# A helical minibinder against an mRNA interferase

The surface this binder covered, on an mRNA interferase from the Terrabacteria group, had two parts: a helix near the C-terminus bearing small hydrophobic and charged side chains, and a neighbouring stretch of loop and strand. The 94-residue binder lay across it with its fourth and fifth helices. No experiment stands behind anything said here about binding, since structures and outcomes alike were computed.

Target: MRRGEIRWADLDPGRGAESNKRRPAVIVSNDGANTTAARLGRGVITVVPVTSNIDRVYPFQVLLPSATTGLAHDSKAQAEQVRSIAGERVGSLIGTVTGVQLAALDEALRLHLAL

Starting binder: NEEEEEIIEDLKEIDKKLEKGEGPLSKEDEKAVDRFADYLGKKKDSEIVKLLEKFAKKSKIIGTLFIILKPQIKQGPVREELEFMVRVMKRALN

This is the structural model for those sequences.
Amino acid sequence: MRRGEIRWADLDPGRGAESNKRRPAVIVSNDGANTTAARLGRGVITVVPVTSNIDRVYPFQVLLPSATTGLAHDSKAQAEQVRSIAGERVGSLIGTVTGVQLAALDEALRLHLAL
Amino acid sequence: NEEEEEIIEDLKEIDKKLEKGEGPLSKEDEKAVDRFADYLGKKKDSEIVKLLEKFAKKSKIIGTLFIILKPQIKQGPVREELEFMVRVMKRALN
């Protein structure tokens, strides 16, 4: 698992506007933490959920075209829904965001978190 | 015009670095991004959108960012999206 990978993630249970099923997610935790979680078979991975509902894309969200990501549909990363999940809830690889897409997601996270 | 073409050529040098996975941005690359931002920042909002479309056709980094940010550009103040785009460009080779 590496930062910028898009993987299936078990996001159940969600609350309110949060994601609440197995969905694509972008790994955003640092690779040191990702490697440690994978080696120990436990720990947490921080992810940004992805949805194919792109009717509105807010400034803290990033469009992820299917052509460059391996996603089945044009989608968006929802930086406002960033969350930690148990590492065993992270599933198979779908694809990897480009360097530019990851930089945009970083800026979306900074915008949302006031950093 | 000639200034726009000079900016495009500078951005194409950044494109080459992104294709090769080279980084971080040099001081000359940062100046190129600043020149792009300053040039567009002097224009009316409607002109900014048209110039972004023109630059998107000729520079891969602008093209990618325009696609990613097109919904926000259409919905909100284009000047804020230009500032966001500039920050992303400077981060892309961190």

Each trial made one or two swaps in the incumbent, the best design up to that point, and was compared with it. Swapped residues always belong to the binder, and the partners they touch to the target.

## Trial 1: L18I+I61Y

Leu18 in helix 1 and Ile61 in helix 4 both grazed the target's Val100. With L18I+I61Y made, the binder was predicted to grip more loosely than the incumbent. The variant had no reliable docked position. A bulky tyrosine or a β-branched isoleucine may have disturbed the packing, but such faint contacts explain little.

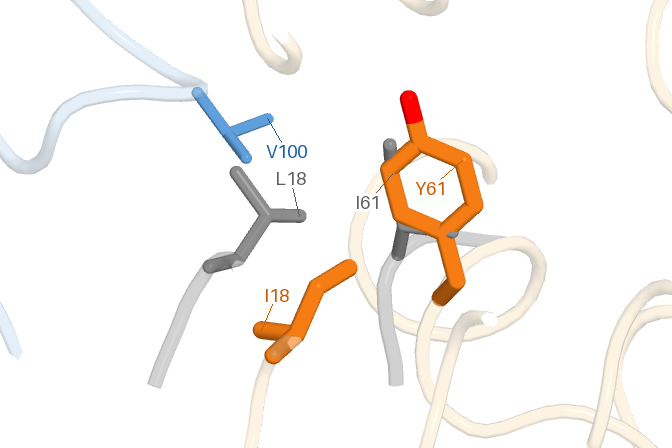
L18I+I61Y near target Val100, with old side chains in gray, new ones in orange and target residues in blue. Each close-up shows one of several predicted models, with close polar atoms joined by dashes; the text counts only contacts that most of the models share.

## Trial 2: Q75K

Gln75, in helix 4, lay against the target's Arg56 and hydrogen-bonded to it. Q75K was a predicted loss for binding. The model could not place this variant with confidence. Lysine cannot accept a hydrogen bond as glutamine does, and it carries the same charge as arginine, though neither point was established as the cause.

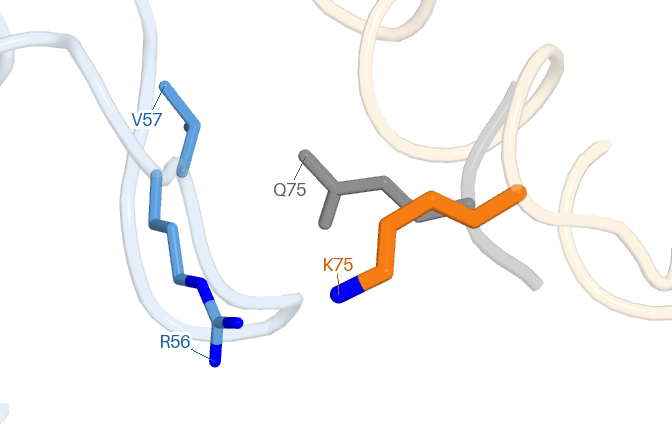
Q75K with target Arg56 and Val57.

## Trial 3: R91Y+A92V

In helix 5, Arg91 packed against the target's Ala103, Asp106, Glu107 and Arg110, forming a salt bridge with Glu107 despite the nearby positive charge of Arg110. Ala92 just reached Ala103. The R91Y+A92V form was computed to grip far less tightly. No trustworthy pose emerged. Removing a cation from beside two carboxylates is a plausible cause, although the larger valine may have contributed.

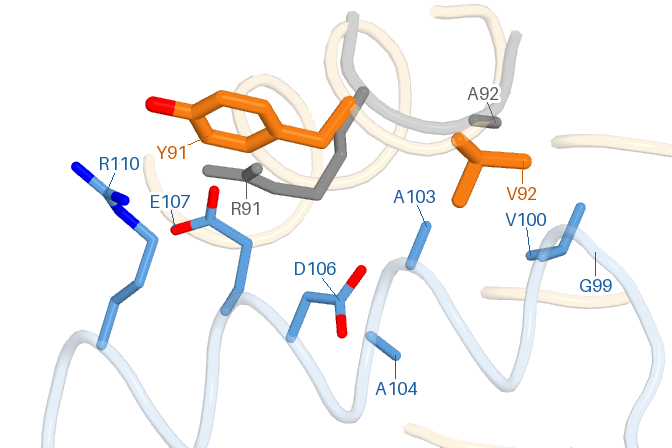
R91Y+A92V laid onto the earlier design's pose, with target residues including Ala103, Asp106, Glu107 and Arg110.

## Trial 4: P24G+E80Q

Neither Pro24, in a loop, nor Glu80, in helix 5, had a lasting contact with the target. It seemed that P24G+E80Q left predicted affinity higher, and the variant became the incumbent. The new residues also stayed clear of the target, and the binder's Gln75 actually lost its hold on Arg56, so the contacts do not account for the gain. A freer loop or one less negative charge might have helped indirectly.

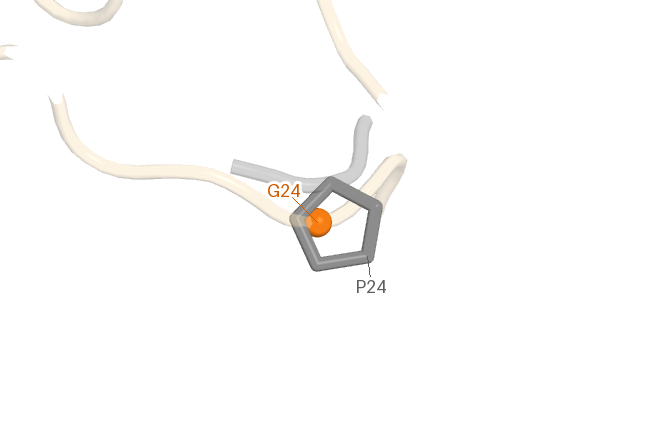
P24G, with no target residue close enough to be drawn.

## Trial 5: L65V+R91A

Leu65, in helix 4, rested on the target's Val100, while Arg91 lay along Ala103, Asp106 and Glu107 and paired with the last of these. Once L65V+R91A was made, the modelled grip was looser than the incumbent's. Val65 still reached Val100, now joined by the binder's Ile68, but Ala91 kept only a packing contact with Glu107. The binder's Gln72 also lost a hydrogen bond to the backbone of target Tyr58. I suspect the missing salt bridge, though the swaps were not separated.

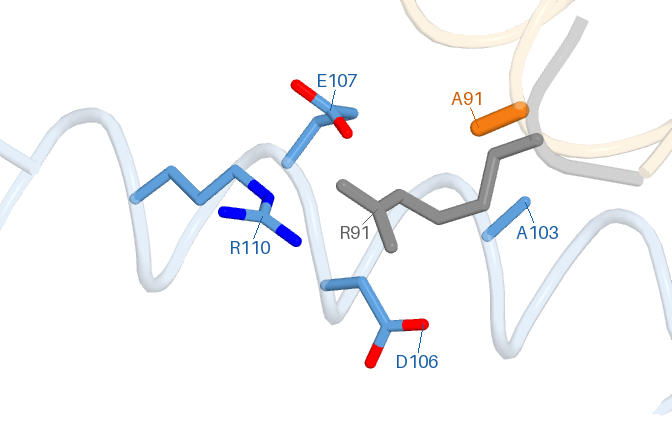
R91A with target Ala103, Asp106, Glu107 and Arg110.

## Trial 6: K74E+E81S

Lys74 in helix 4 and Glu81 in helix 5 had no consistent target partners. K74E+E81S was binding-neutral in the prediction, and the incumbent stayed. Neither replacement engaged the target. The binder's Gln72 traded a backbone hydrogen bond at target Gln61 for packing on Pro59, and the salt bridge from binder Arg87 to target Glu107 disappeared, with no apparent net cost.

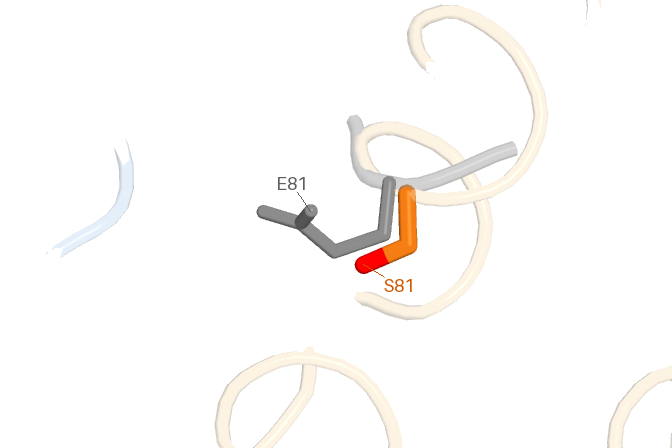
E81S, with no target residue near enough to show.

## Trial 7: F84Y

Phe84, in helix 5, sat on the target's Ala104, Glu107 and Ala108. The F84Y form was predicted to grip much less tightly. It could not be docked convincingly. Since the only addition was a hydroxyl, the likely lesson is that this snug, alanine-lined patch accommodates a polar ring tip poorly.

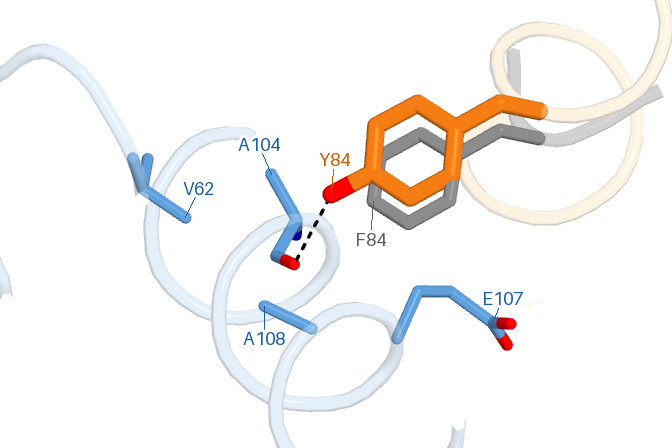
F84Y with target Val62, Ala104, Glu107 and Ala108.

## Trial 8: I68A+V88I

Ile68, in helix 4, leaned on the target's Gln101, and Val88, in helix 5, fitted against Ala103, Ala104 and Glu107. I68A+V88I appeared to leave computed affinity far lower. The binder's placement became uncertain. Alanine may have left a gap while isoleucine crowded the target helix, and either could have sufficed.

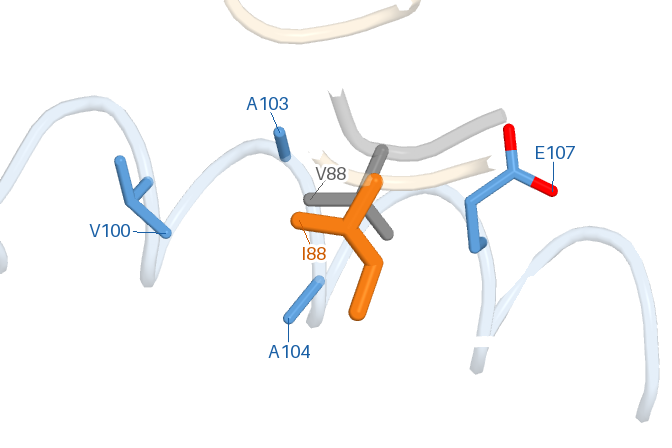
V88I with target Val100, Ala103, Ala104 and Glu107.

## Trial 9: I68L+Q75D

Ile68 packed on the target's Gln101, whereas Gln75 by now only brushed Arg56 and Val57. With I68L+Q75D in place, the binder was expected to hold on more loosely than the incumbent. Leu68 kept Gln101 and added target Pro65, but Asp75 made no lasting contact. Aspartate was perhaps too short to exploit the charge of Arg56, and leucine's extra contact need not have meant a better fit.

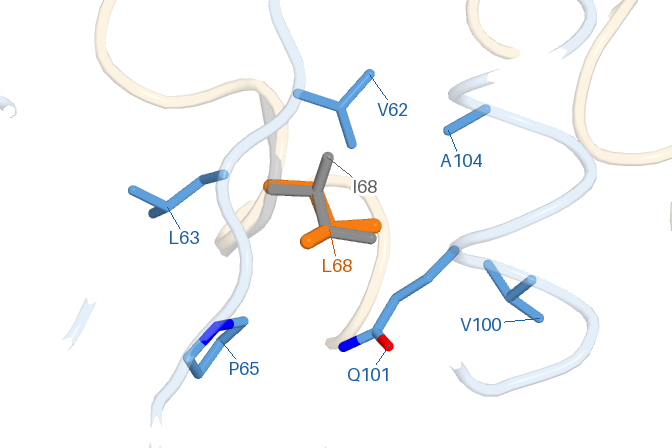
I68L with target residues including Pro65, Val100 and Gln101.

## Trial 10: L65F+V88I

Leu65 touched the target's Val100, and Val88 lay over Ala103, Ala104 and Glu107. L65F+V88I was a large predicted loss for binding. No dependable complex was found. Both swaps added bulk against the target helix, which suggests crowding. V88I had again featured in a steep drop, but never on its own.

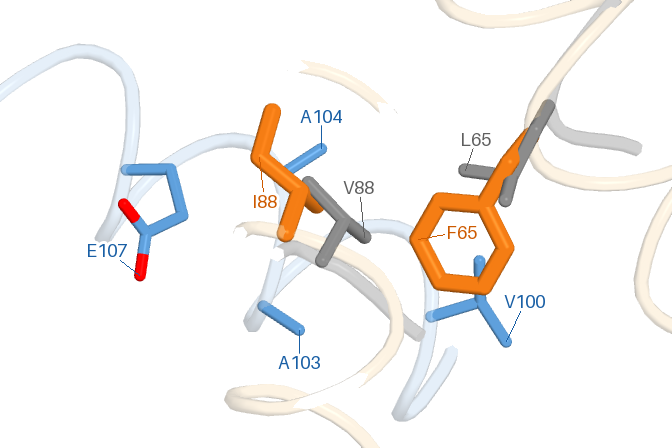
L65F+V88I laid onto the earlier design's pose, with target Val100, Ala103, Ala104 and Glu107.

## Trial 11: T64E

Thr64, in helix 4, packed only against the target's Val100. The T64E form was modelled as gripping more tightly and became the incumbent. Glu64 kept Val100 and also reached Thr98, in the loop just before the target helix, packing on it and forming a hydrogen bond. The longer side chain probably did two jobs, its methylenes covering the valine while its carboxylate found a polar partner.

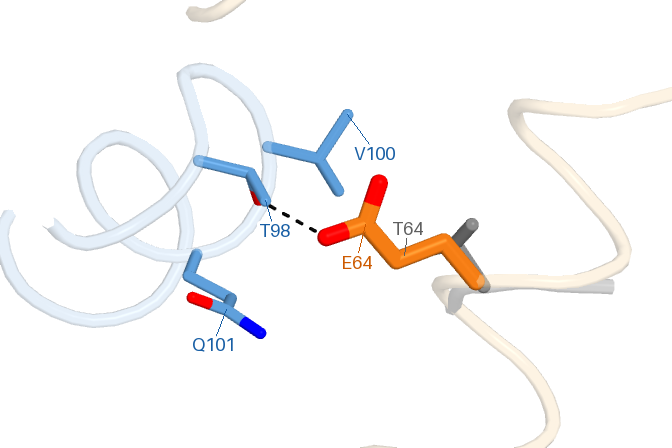
T64E with target Thr98, Val100 and Gln101.

## Trial 12: E64F+I67V

Glu64 held the target's Thr98 and Val100, while Ile67, a turn along helix 4, skimmed Leu63 and Pro65. It seemed that E64F+I67V left predicted affinity far lower. Phe64 retained Val100 but lost Thr98 altogether, and Val67 made the same faint contacts as isoleucine. That points toward the lost hydrogen bond, without clearing the shorter valine.

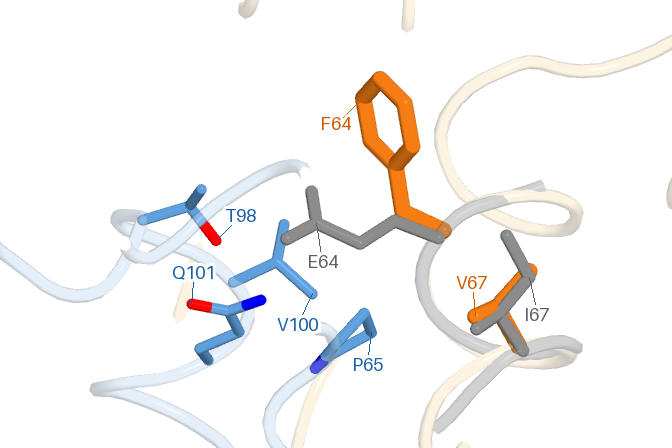
E64F+I67V with target Pro65, Thr98, Val100 and Gln101.

## Trial 13: Q75D+F84Y

Gln75 lightly touched the target's Arg56 and Val57, and Phe84 packed on Ala104 and Glu107. Once Q75D+F84Y was made, the predicted grip was far looser than the incumbent's. Asp75 found no steady partner. Tyr84 kept Glu107 but exchanged its packing on Ala104 for a hydrogen bond to that residue's backbone. New contacts from binder Gln72 to the target Val57 backbone and from binder Ala92 to target Val100 did not compensate. Given trial 7, tyrosine was the likelier culprit, its hydrogen bond perhaps a poor substitute for close nonpolar packing.

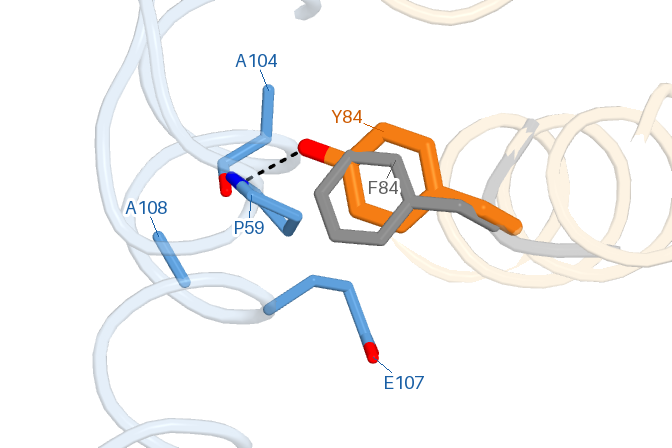
F84Y with target Pro59, Ala104, Glu107 and Ala108.

## Trial 14: Q75K

Gln75 remained at the fringe of the target's Arg56 and Val57. On this incumbent, Q75K was a computed loss for binding. Lys75 had no regular contact, although the binder's Gln72 gained a hydrogen bond to the target Val57 backbone and packing on Pro59. With so little contact to lose, the reason was unclear.

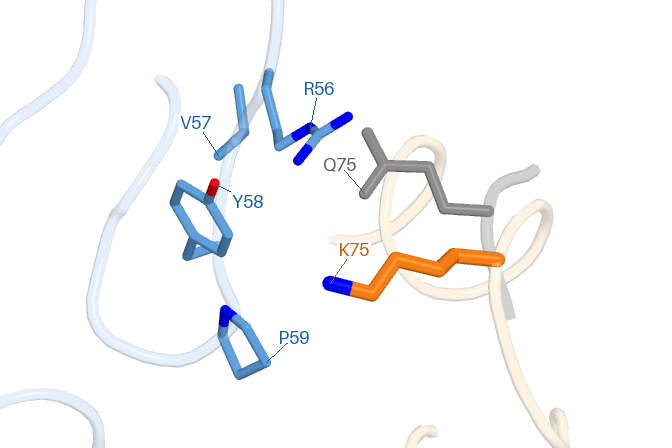
Q75K with target Arg56, Val57, Tyr58 and Pro59.

## Trial 15: I14M+I62M

Ile14 in helix 1 and Ile62 in helix 4 made no sustained contact with the target. The I14M+I62M form was predicted to grip more tightly and took over as incumbent. Neither methionine engaged the target, but the binder's Ile68 now also packed on target Val62 and Ala104, and binder Gln72 hydrogen-bonded to the target Val57 backbone. The flexible methionines may have repacked the binder and let helix 4 sit better, though their separate roles are unknown.

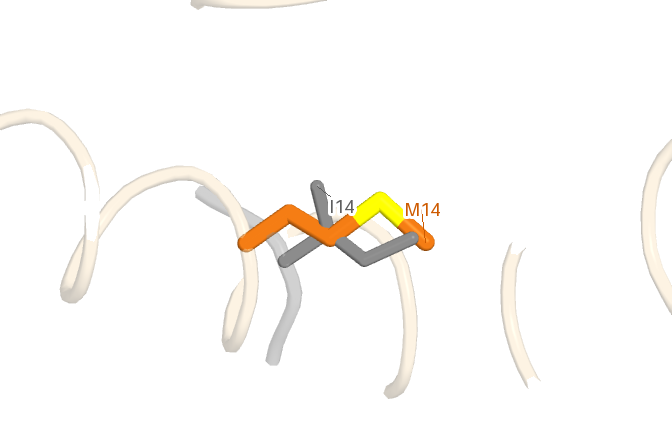
I14M, with no target residue within drawing range.

## Trial 16: Q75K

In the new incumbent, Gln75 once more packed on the target's Arg56 and hydrogen-bonded to it. Q75K appeared to leave predicted affinity about where it was, and was not kept. Lys75 lost the bond and sat near the like charge of Arg56. Better packing elsewhere may have made this edge position less important.

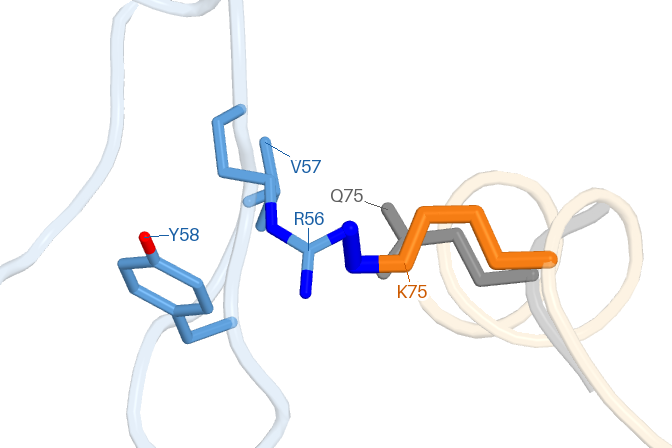
Q75K with target Arg56, Val57 and Tyr58.

## Trial 17: S26T+Q75K

Ser26, in a loop, had no steady partner, while Gln75 was bonded to the target's Arg56. With S26T+Q75K made, the binder was expected to grip about as tightly as the incumbent, which stayed. Thr26 remained off the interface, and Lys75 merely grazed Arg56 and Val57. Again the glutamine's hydrogen bond looked dispensable in this background.

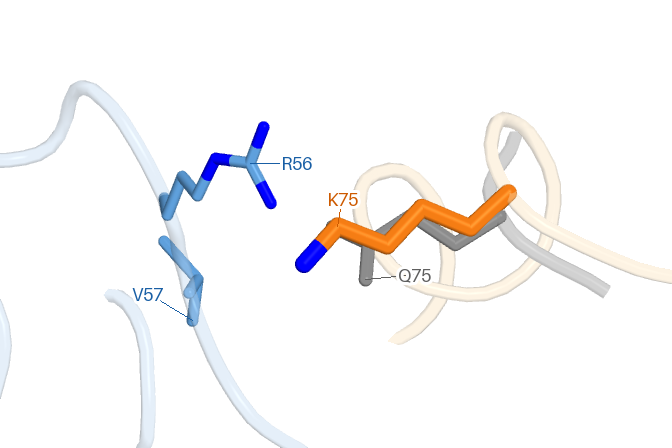
Q75K with target Arg56 and Val57.

## Trial 18: M62L+Q75A

Met62 had no persistent target contact, and Gln75 lay bonded against Arg56. M62L+Q75A was a predicted loss for binding. Neither new residue engaged the target. The binder's Glu64, Gln72 and Phe84 picked up contacts with target Gln101, Gln61 and Ala108 respectively, but the Ile68 and Gln72 contacts gained in trial 15 all vanished. That hints that Met62 supported the seating of helix 4, although the truncation at position 75 may share the blame.

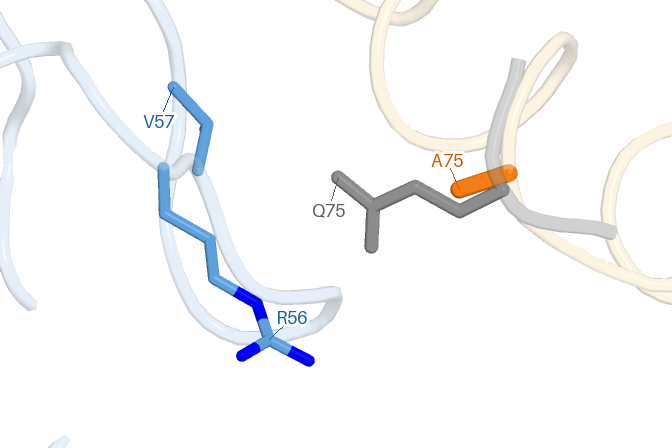
Q75A with target Arg56 and Val57.

## The final design

The best design was the incumbent from trial 15, carrying I14M+P24G+I62M+T64E+E80Q. It was predicted to bind far better than the start, with a confidently modelled interface.

Final binder: NEEEEEIIEDLKEMDKKLEKGEGGLSKEDEKAVDRFADYLGKKKDSEIVKLLEKFAKKSKIMGELFIILKPQIKQGPVRQELEFMVRVMKRALN

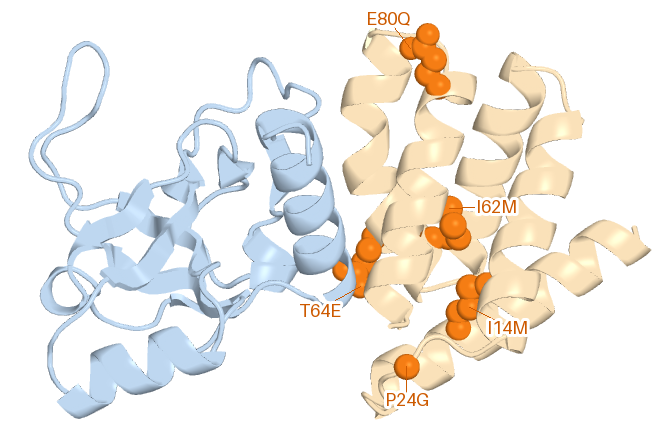
The whole final complex, with the target in pale blue, the binder in pale orange and side chains that differ from the start as orange spheres.

## What this target wants

The predictions favor closely fitted nonpolar side chains against the target helix: binder Leu65 and Ala92 on Val100, Val88 on Ala103 and Ala104, and Phe84 on Ala104 and the stem of Glu107. Binder Ile68 bridged target Val62, Gln101 and Ala104, while Ile67 and Pro71 covered the adjoining strand and loop. Tyrosine at position 84 is the clearest thing to avoid. Resizing positions 65 and 88 or replacing Ile68 also fared badly, though only in paired swaps.

Around that core, the models favor polar side chains long enough to reach a partner: binder Glu64 for target Thr98, Gln72 for the loop backbone, and Arg87 and Arg91 for Glu107. Designs with an aromatic ring at 64, or without the arginine at 91, were predicted to bind less well. Glutamine remains the safest choice opposite target Arg56, since lysine at 75 was at best neutral and no variant with aspartate or alanine there improved.

Finally, the predictions favor attention to residues behind the interface. Of the swaps retained, only T64E touched the target directly, and the rest presumably acted through the binder's own shape or charge.